# A nanobody interface on the C-terminal domain of Spo0A

A helical tyrosine, offering both an aromatic face and a hydroxyl group, marked the binding site on the C-terminal domain of the clostridial sporulation initiation factor Spo0A. The binder was a nanobody (VHH) of 112 residues. All structures were predicted, and every binding outcome was computed from them rather than measured.

Target sequence: MTKQEKAEGEHMRKVYRLIRQLGMTSKYKGYYYVAEAVMMSMELQDYPIKITKDIYPHLAKKFKSTPVNIEHDIRTVINVCWTANKETMDRIAGYPLRYRPTNSEFVDMLAYYLVQTEYEEEEEQNPLMGNPQFKACQNLSGGL

Starting nanobody: EVQLVESGGGLVQAGGSLRLSCVASGIRASINAMAWYRQPPGNERDWVATIIGDRIHYADSVKGRFTVSRDNAKNTLYLQMNSLEPEDTATYYCWDILREIWGQGTLVTVSS

Predicted structure:
Amino acid sequence: MTKQEKAEGEHMRKVYRLIRQLGMTSKYKGYYYVAEAVMMSMELQDYPIKITKDIYPHLAKKFKSTPVNIEHDIRTVINVCWTANKETMDRIAGYPLRYRPTNSEFVDMLAYYLVQTEYEEEEEQNPLMGNPQFKACQNLSGGL
Amino acid sequence: EVQLVESGGGLVQAGGSLRLSCVASGIRASINAMAWYRQPPGNERDWVATIIGDRIHYADSVKGRFTVSRDNAKNTLYLQMNSLEPEDTATYYCWDILREIWGQGTLVTVSS
Repeated sequence: MTKQEKAEGEHMRKVYRLIRQLGMTSKYKGYYYVAEAVMMSMELQDYPIKITKDIYPHLAKKFKSTPVNIEHDIRTVINVCWTANKETMDRIAGYPLRYRPTNSEFVDMLAYYLVQTEYEEEEEQNPLMGNPQFKACQNLSGGL
Repeated sequence: EVQLVESGGGLVQAGGSLRLSCVASGIRASINAMAWYRQPPGNERDWVATIIGDRIHYADSVKGRFTVSRDNAKNTLYLQMNSLEPEDTATYYCWDILREIWGQGTLVTVSS
């Protein structure tokens, strides 16, 4: 395994760990689409990425779908995260979001967060002791 | 373990200025993804500003008056507060976004 392949595998594990914290699971097709889109956005290092021209065609080809279905399935998981895990979404954005992000904004937000925070392995993170406003959304106790 | 220590608070007249500092220390301490919050007396903590990499966001109530910056060599986050108003009176906290760690806070009092 090359050093580049090992680094890409490590980045992909960080991406899946983050989207699981948002409440995405593998039961949603958008789970895999978001993960790939975020990896593409991190690799290009030009922000904001053009999701319609750069991401949807690639995902449609890779997952044997259409750009319209890719868009819909990504929007579906964003809605789930927005409804059930708003506080975690705000933490990743770094501020209280007023509106649910678009697919493009969401992908860019996750990619930027992972790059800028040097997102670490779970055993090095102190689980959520500091900010009660940002902890509550993972309980799924609200009106979802 | 990462620790955050705020300083620079005090008493200031309306229209005055203060600069707050937040020093991050400890193994793997970083100021690349940080926020400022404030807690007015008897109220909940309110978001003030965020810096992640080169992206900076401000609450509407402070936009144009407050400026966030950092000095990476000193692991220090700054909040420059200008044109202070009595409504800015609060305890100011820095917050590590990734680690979800708060500082102990620094009190700012703006008198009429």

Numbering ran sequentially along each chain, without an antibody scheme. In the starting model, binder CDR2 residues I52, D54 and R55 gathered around that tyrosine, target Y112. Binder W47, T50, H57 and D60 met the target loop containing G94, Y95, P96 and R98. CDR1 reached target Q116, and CDR3 lay against target R91 and T117. Each mutant was made from, and compared with, the best design up to that point, here called the working design.

## The CDR1 and CDR2 face

Between N32F+I52A+R99G and the starting design, the predicted advantage lay heavily with the latter. Binder N32 had hydrogen-bonded to target Q116, including its backbone, and I52 had packed against Y112 and Q116, while R99 had no stable partner. Phenylalanine cannot supply an amide's hydrogen bonds, and alanine fills less space than isoleucine. The mutant could not be placed reliably, however, and no single replacement could be blamed.

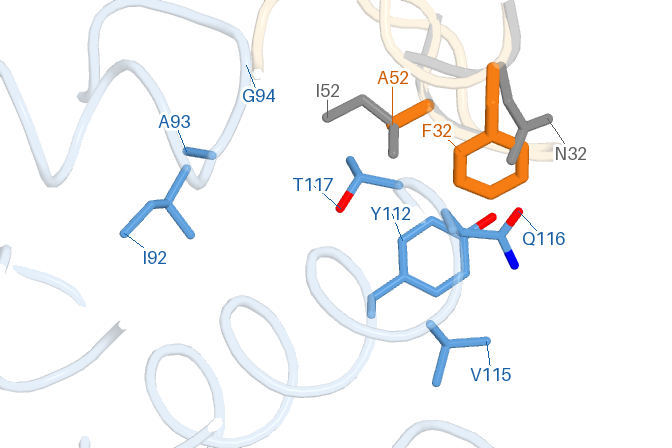
I52A and N32F on the earlier pose near target Y112 and Q116, with old side chains gray, new ones orange and target residues blue. Each close-up shows one of several predicted models, with close polar atoms joined by dashes; only those that persist from model to model count as bonds in the text.

The H57Y mutant gained predicted affinity and became the working design. This CDR2 position packed against target Y95 both before and after, and the larger ring may have suited its aromatic neighbour. The pose also shifted, giving the backbone of binder I97 a hydrogen bond to target R91, so the benefit may have been indirect.

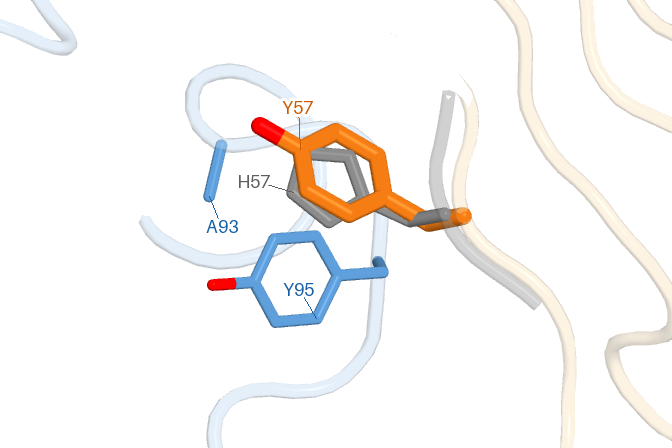
H57Y beside target A93 and Y95.

## Around target R91, Y112 and Q116

The computed effect of R55L+L98M+E100T on binding was strongly unfavorable. Binder R55 had formed a salt bridge with target D108 and leaned on Y112, E100 had paired with target R91, and L98 had rested against T117 and Y119. No dependable complex emerged. Neutralizing both charged residues was a plausible cause, although their effects could not be separated from that of the methionine.

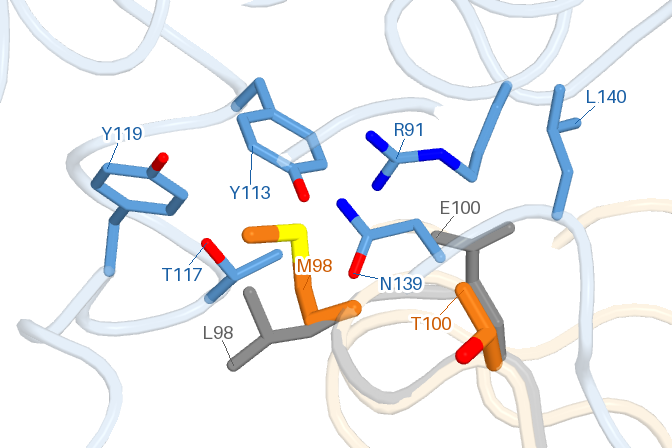
L98M and E100T on the earlier pose, near target R91, T117 and Y119.

With I97M, predicted affinity was roughly retained, and the working design stayed unchanged. Binder I97 had packed against target R91 and hydrogen-bonded to it through the backbone. In a shifted pose, the methionine lay against target G94 and Y113 instead. The flexible hydrophobic chain apparently traded one set of contacts for another of similar value.

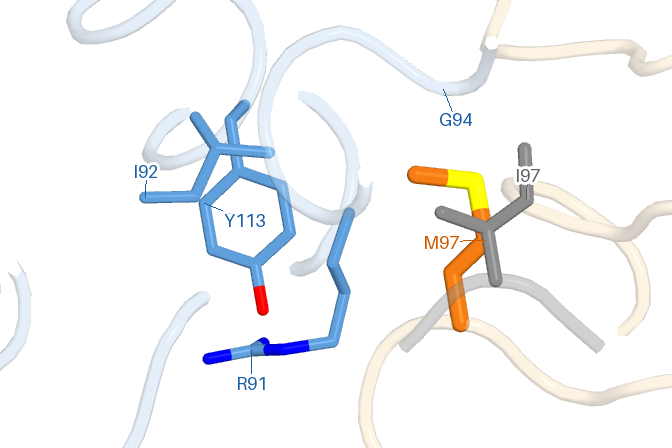
I97M among target R91, I92, G94 and Y113.

The N32Q mutant probably bound far worse, according to the prediction. Binder N32 had hydrogen-bonded to target Q116, whereas the mutant had no trustworthy pose. Glutamine carries the same amide one carbon farther out, so hydrogen-bonding ability alone was insufficient. Together with the earlier phenylalanine mutant, this suggested that a longer side chain fitted poorly here.

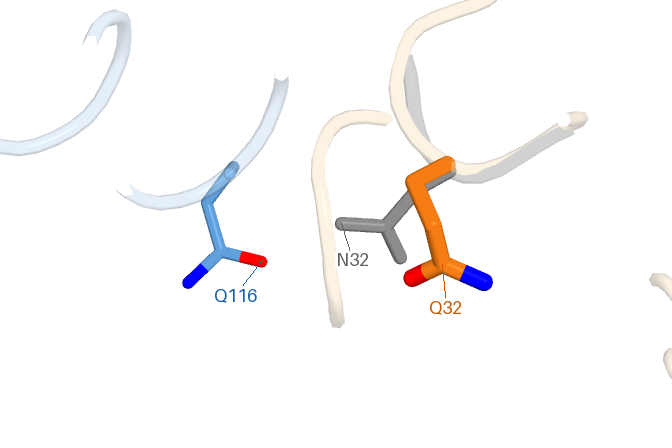
N32Q on the earlier pose beside target Q116.

Against G53Y+I97D+E100Y, the working design held a large predicted advantage. Binder G53 had only grazed target Y112 and Q116, while I97 and E100 had both engaged R91. The replacements added a ring where there had been no side chain, put a charge at a hydrophobic position and removed the glutamate of a salt bridge. Any of these might have mattered, and the mutant's placement was too uncertain to distinguish them.

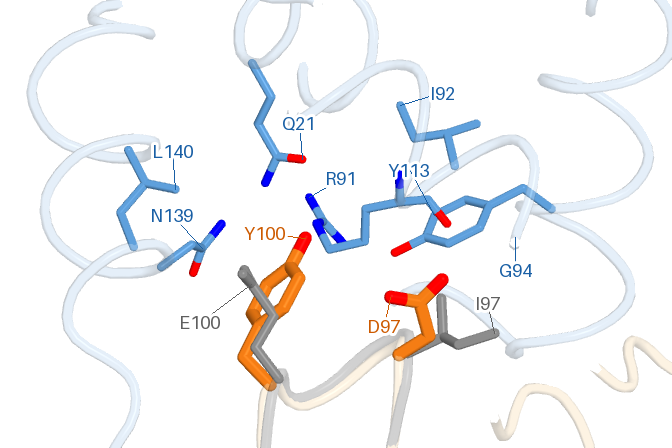
E100Y and I97D on the earlier pose, near target R91, G94 and Y113.

The G53A+D54Y+L98W mutant lost much of its predicted affinity. Binder G53 and D54 had sat beside target Y112, with the D54 backbone hydrogen-bonded to it, and L98 had packed on T117 and Y119. All three replacements added bulk, so crowding was conceivable, but there was no reliable pose in which to locate it.

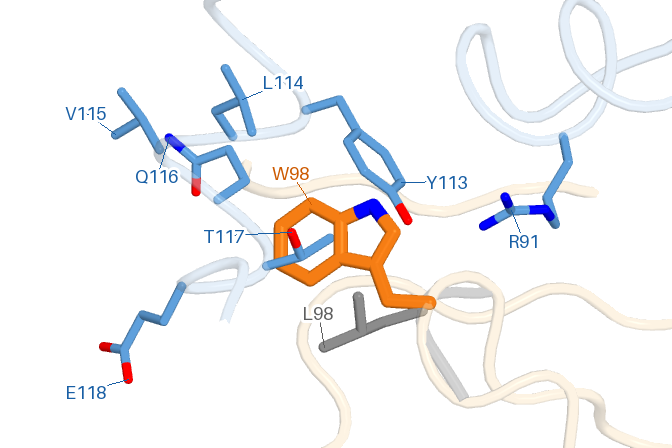
L98W on the earlier pose, near target Y113, Q116 and T117.

E100W alone had a sharply unfavorable effect on computed binding. The binder glutamate had both packed against target R91 and balanced its charge. Tryptophan can stack on arginine, but no convincing complex was found. Either the missing charge or the size of the ring could have accounted for this.

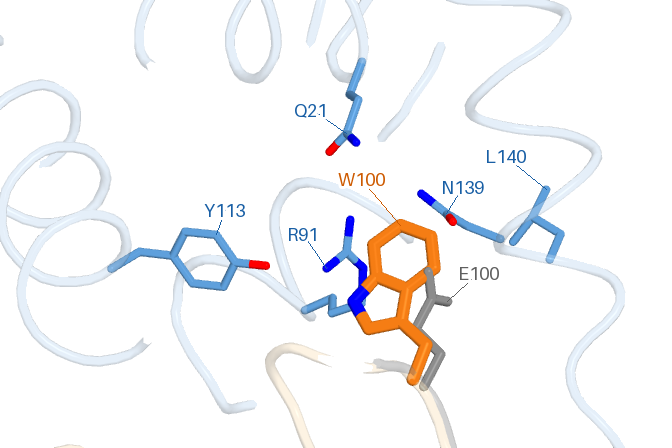
E100W on the earlier pose, near target R91 and Y113.

With R55S, predicted affinity was greatly diminished. Binder R55 had used its long chain to cover target Y112 and its charged tip to pair with D108. Serine is too short for the first role and lacks the charge for the second, and the mutant had no well-defined pose. The earlier mutant containing R55L was consistent with a need for arginine's combination of reach and charge.

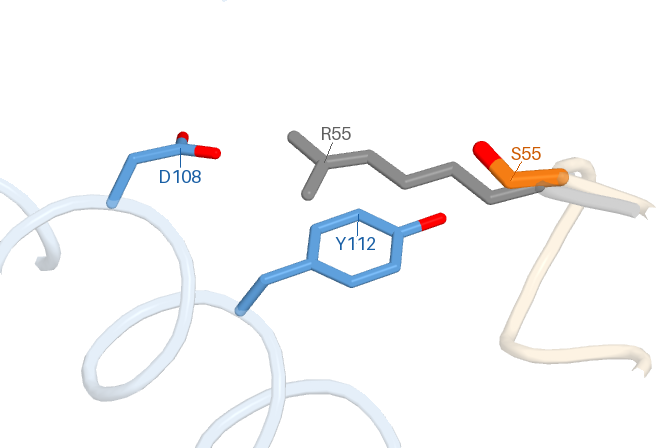
R55S on the earlier pose beside target D108 and Y112.

The L98Y mutant was also expected to bind much more weakly. Binder L98 had packed against target T117 and Y119, but the tyrosine version could not be positioned with confidence. A rigid ring with a polar tip may have fitted this surface less well than compact leucine. Methionine and tryptophan had likewise appeared only in poorly performing mutants, though always alongside other replacements.

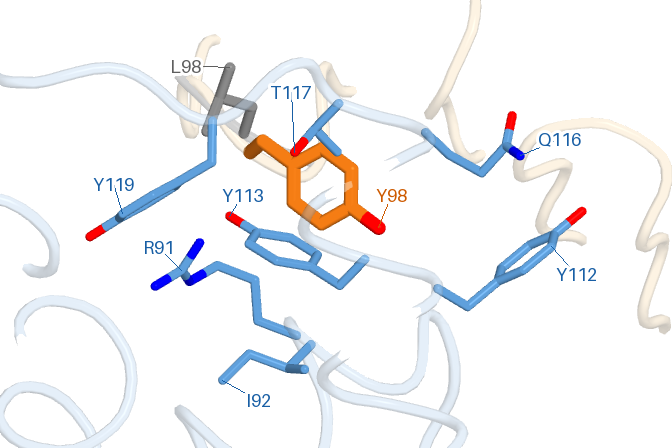
L98Y on the earlier pose, near target Y113, T117 and Y119.

Between E100N and the working design, the predicted advantage went to the working design by a wide margin. Asparagine still packed on target R91, but the salt bridge was gone. In the shifted pose, binder R28 touched target E124, S30 hydrogen-bonded to E120 and I97 met G94. Meanwhile binder N32 lost its bond to the Q116 backbone, and L98 left Y119. Threonine, tyrosine, tryptophan and asparagine at position 100 differed widely in size but all lacked a negative charge, which pointed to charge as the likely requirement.

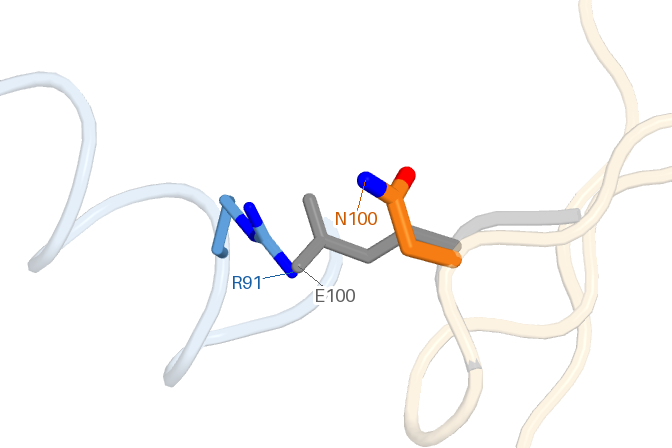
E100N beside target R91, with the old binder laid onto the new pose.

## CDR2 against target Y113 and Y95

The I52M mutant gained predicted affinity and became the working design, now carrying H57Y+I52M. Binder position 52 kept its backbone hydrogen bond to target Y112 and its contact with Q116, but its side chain moved from Y112 to Y113. Unbranched methionine may have reached that ring more easily than isoleucine. As the pose shifted, binder L98 gained packing on Y113 and Q116, and R28 on E124. The N32 bond to the Q116 backbone was lost, as were the W95 packing and I97 backbone bond to target R91, so these were evidently dispensable.

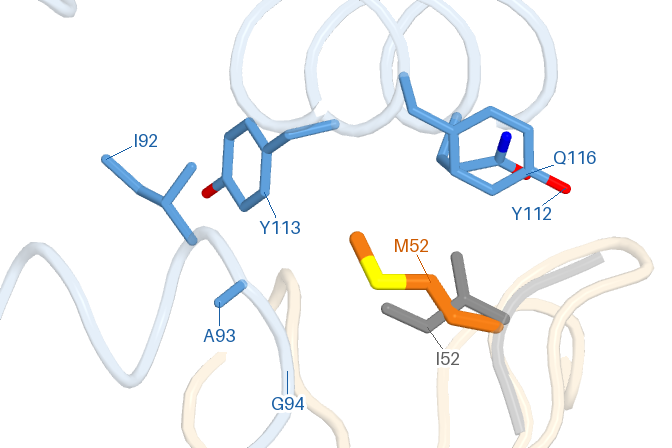
I52M near target Y112, Y113 and Q116, with the old binder laid onto the new pose.

The reversion Y57H had essentially no effect on computed binding, and tyrosine remained in the working design. Either ring packed against target Y95, although the pose moved again. The earlier benefit of tyrosine thus seemed to depend on context, since it was no longer apparent with binder M52 present.

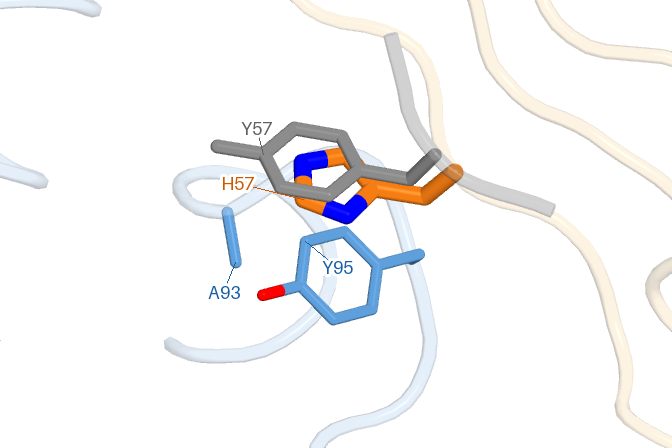
Y57H beside target A93 and Y95.

## CDR1 and the acidic stretch of the helix

With R28G+A33N+Y57H, predicted affinity improved, and all three replacements entered the working design. Binder A33 had lacked a stable contact, whereas N33 packed on target Q116 and hydrogen-bonded to both Q116 and E120. Glycine 28 gave up the arginine's salt bridge to target E124 and scarcely reached that residue, while H57 stayed against Y95. In the adjusted pose, binder D54 gained a hydrogen bond to Y112 and I97 packed on G94. Binder N32 and M52 lost their interactions with Q116, and L98 left T117. Because Y57H alone had been neutral, the new asparagine was an attractive explanation, but its effect was never separated from that of R28G.

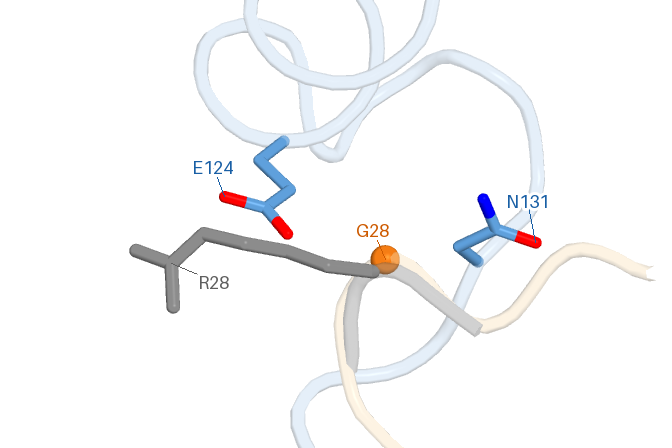
R28G near target E124 and N131, with the old binder laid onto the new pose.

The G28D mutant probably bound about equally well, as modelled, and was not carried forward. Where the binder glycine had hardly met target E124, aspartate packed against it in a shifted pose, bringing two negative charges close together. Added contact may have offset the repulsion, or this position may simply have contributed little.

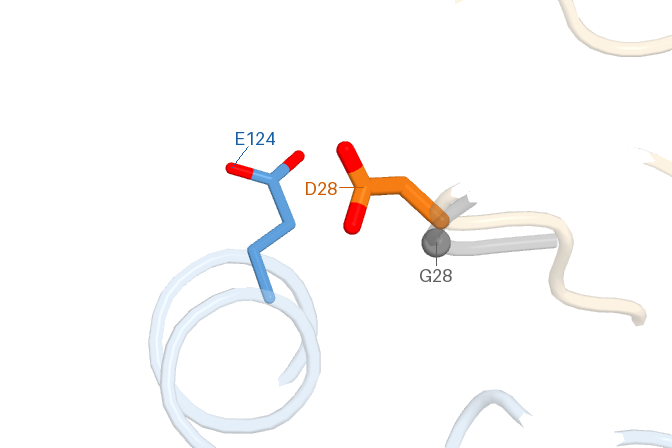
G28D beside target E124, with the old binder laid onto the new pose.

## What the target favored

The best design overall differed from the start by R28G+A33N+I52M, with position 57 back at histidine. It was predicted to bind far better than the starting nanobody, through a confidently modelled interface.

Final nanobody: EVQLVESGGGLVQAGGSLRLSCVASGIGASINNMAWYRQPPGNERDWVATIMGDRIHYADSVKGRFTVSRDNAKNTLYLQMNSLEPEDTATYYCWDILREIWGQGTLVTVSS

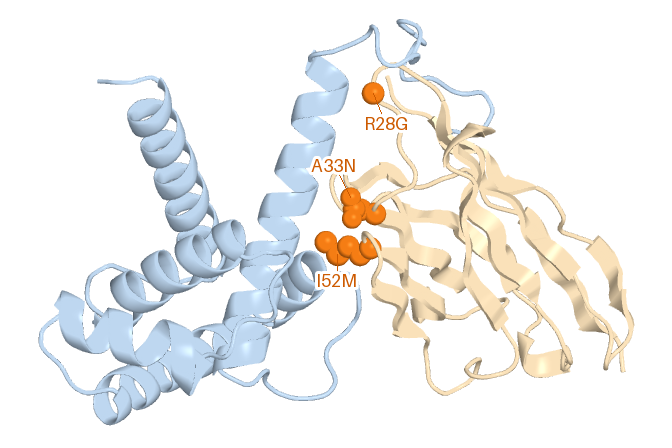
The whole final complex, with the target pale blue, the binder pale orange and side chains differing from the start shown as orange spheres.

The predictions favored charged anchors on both sides of a hydrophobic patch: binder R55 against target D108 and Y112, and binder E100 against R91. Methionine at binder position 52 and leucine at 98 covered target Y113, while position 97 accepted isoleucine or methionine. Either histidine or tyrosine at 57 served against target Y95. Binder N33 offered a short amide to Q116 and E120, although its benefit was seen only in combination.

Binder S30 also hydrogen-bonded to target E120, and R99 paired with E120 and E124, despite binder D96 lying near the like charge of E120. The contacts of binder W47, T50 and D60 with the target loop persisted but were never tested by replacement.

Position 28 appeared permissive. The predictions argued against removing the charge at binder position 100, shortening R55 to serine, lengthening N32 or placing an aromatic ring at 98.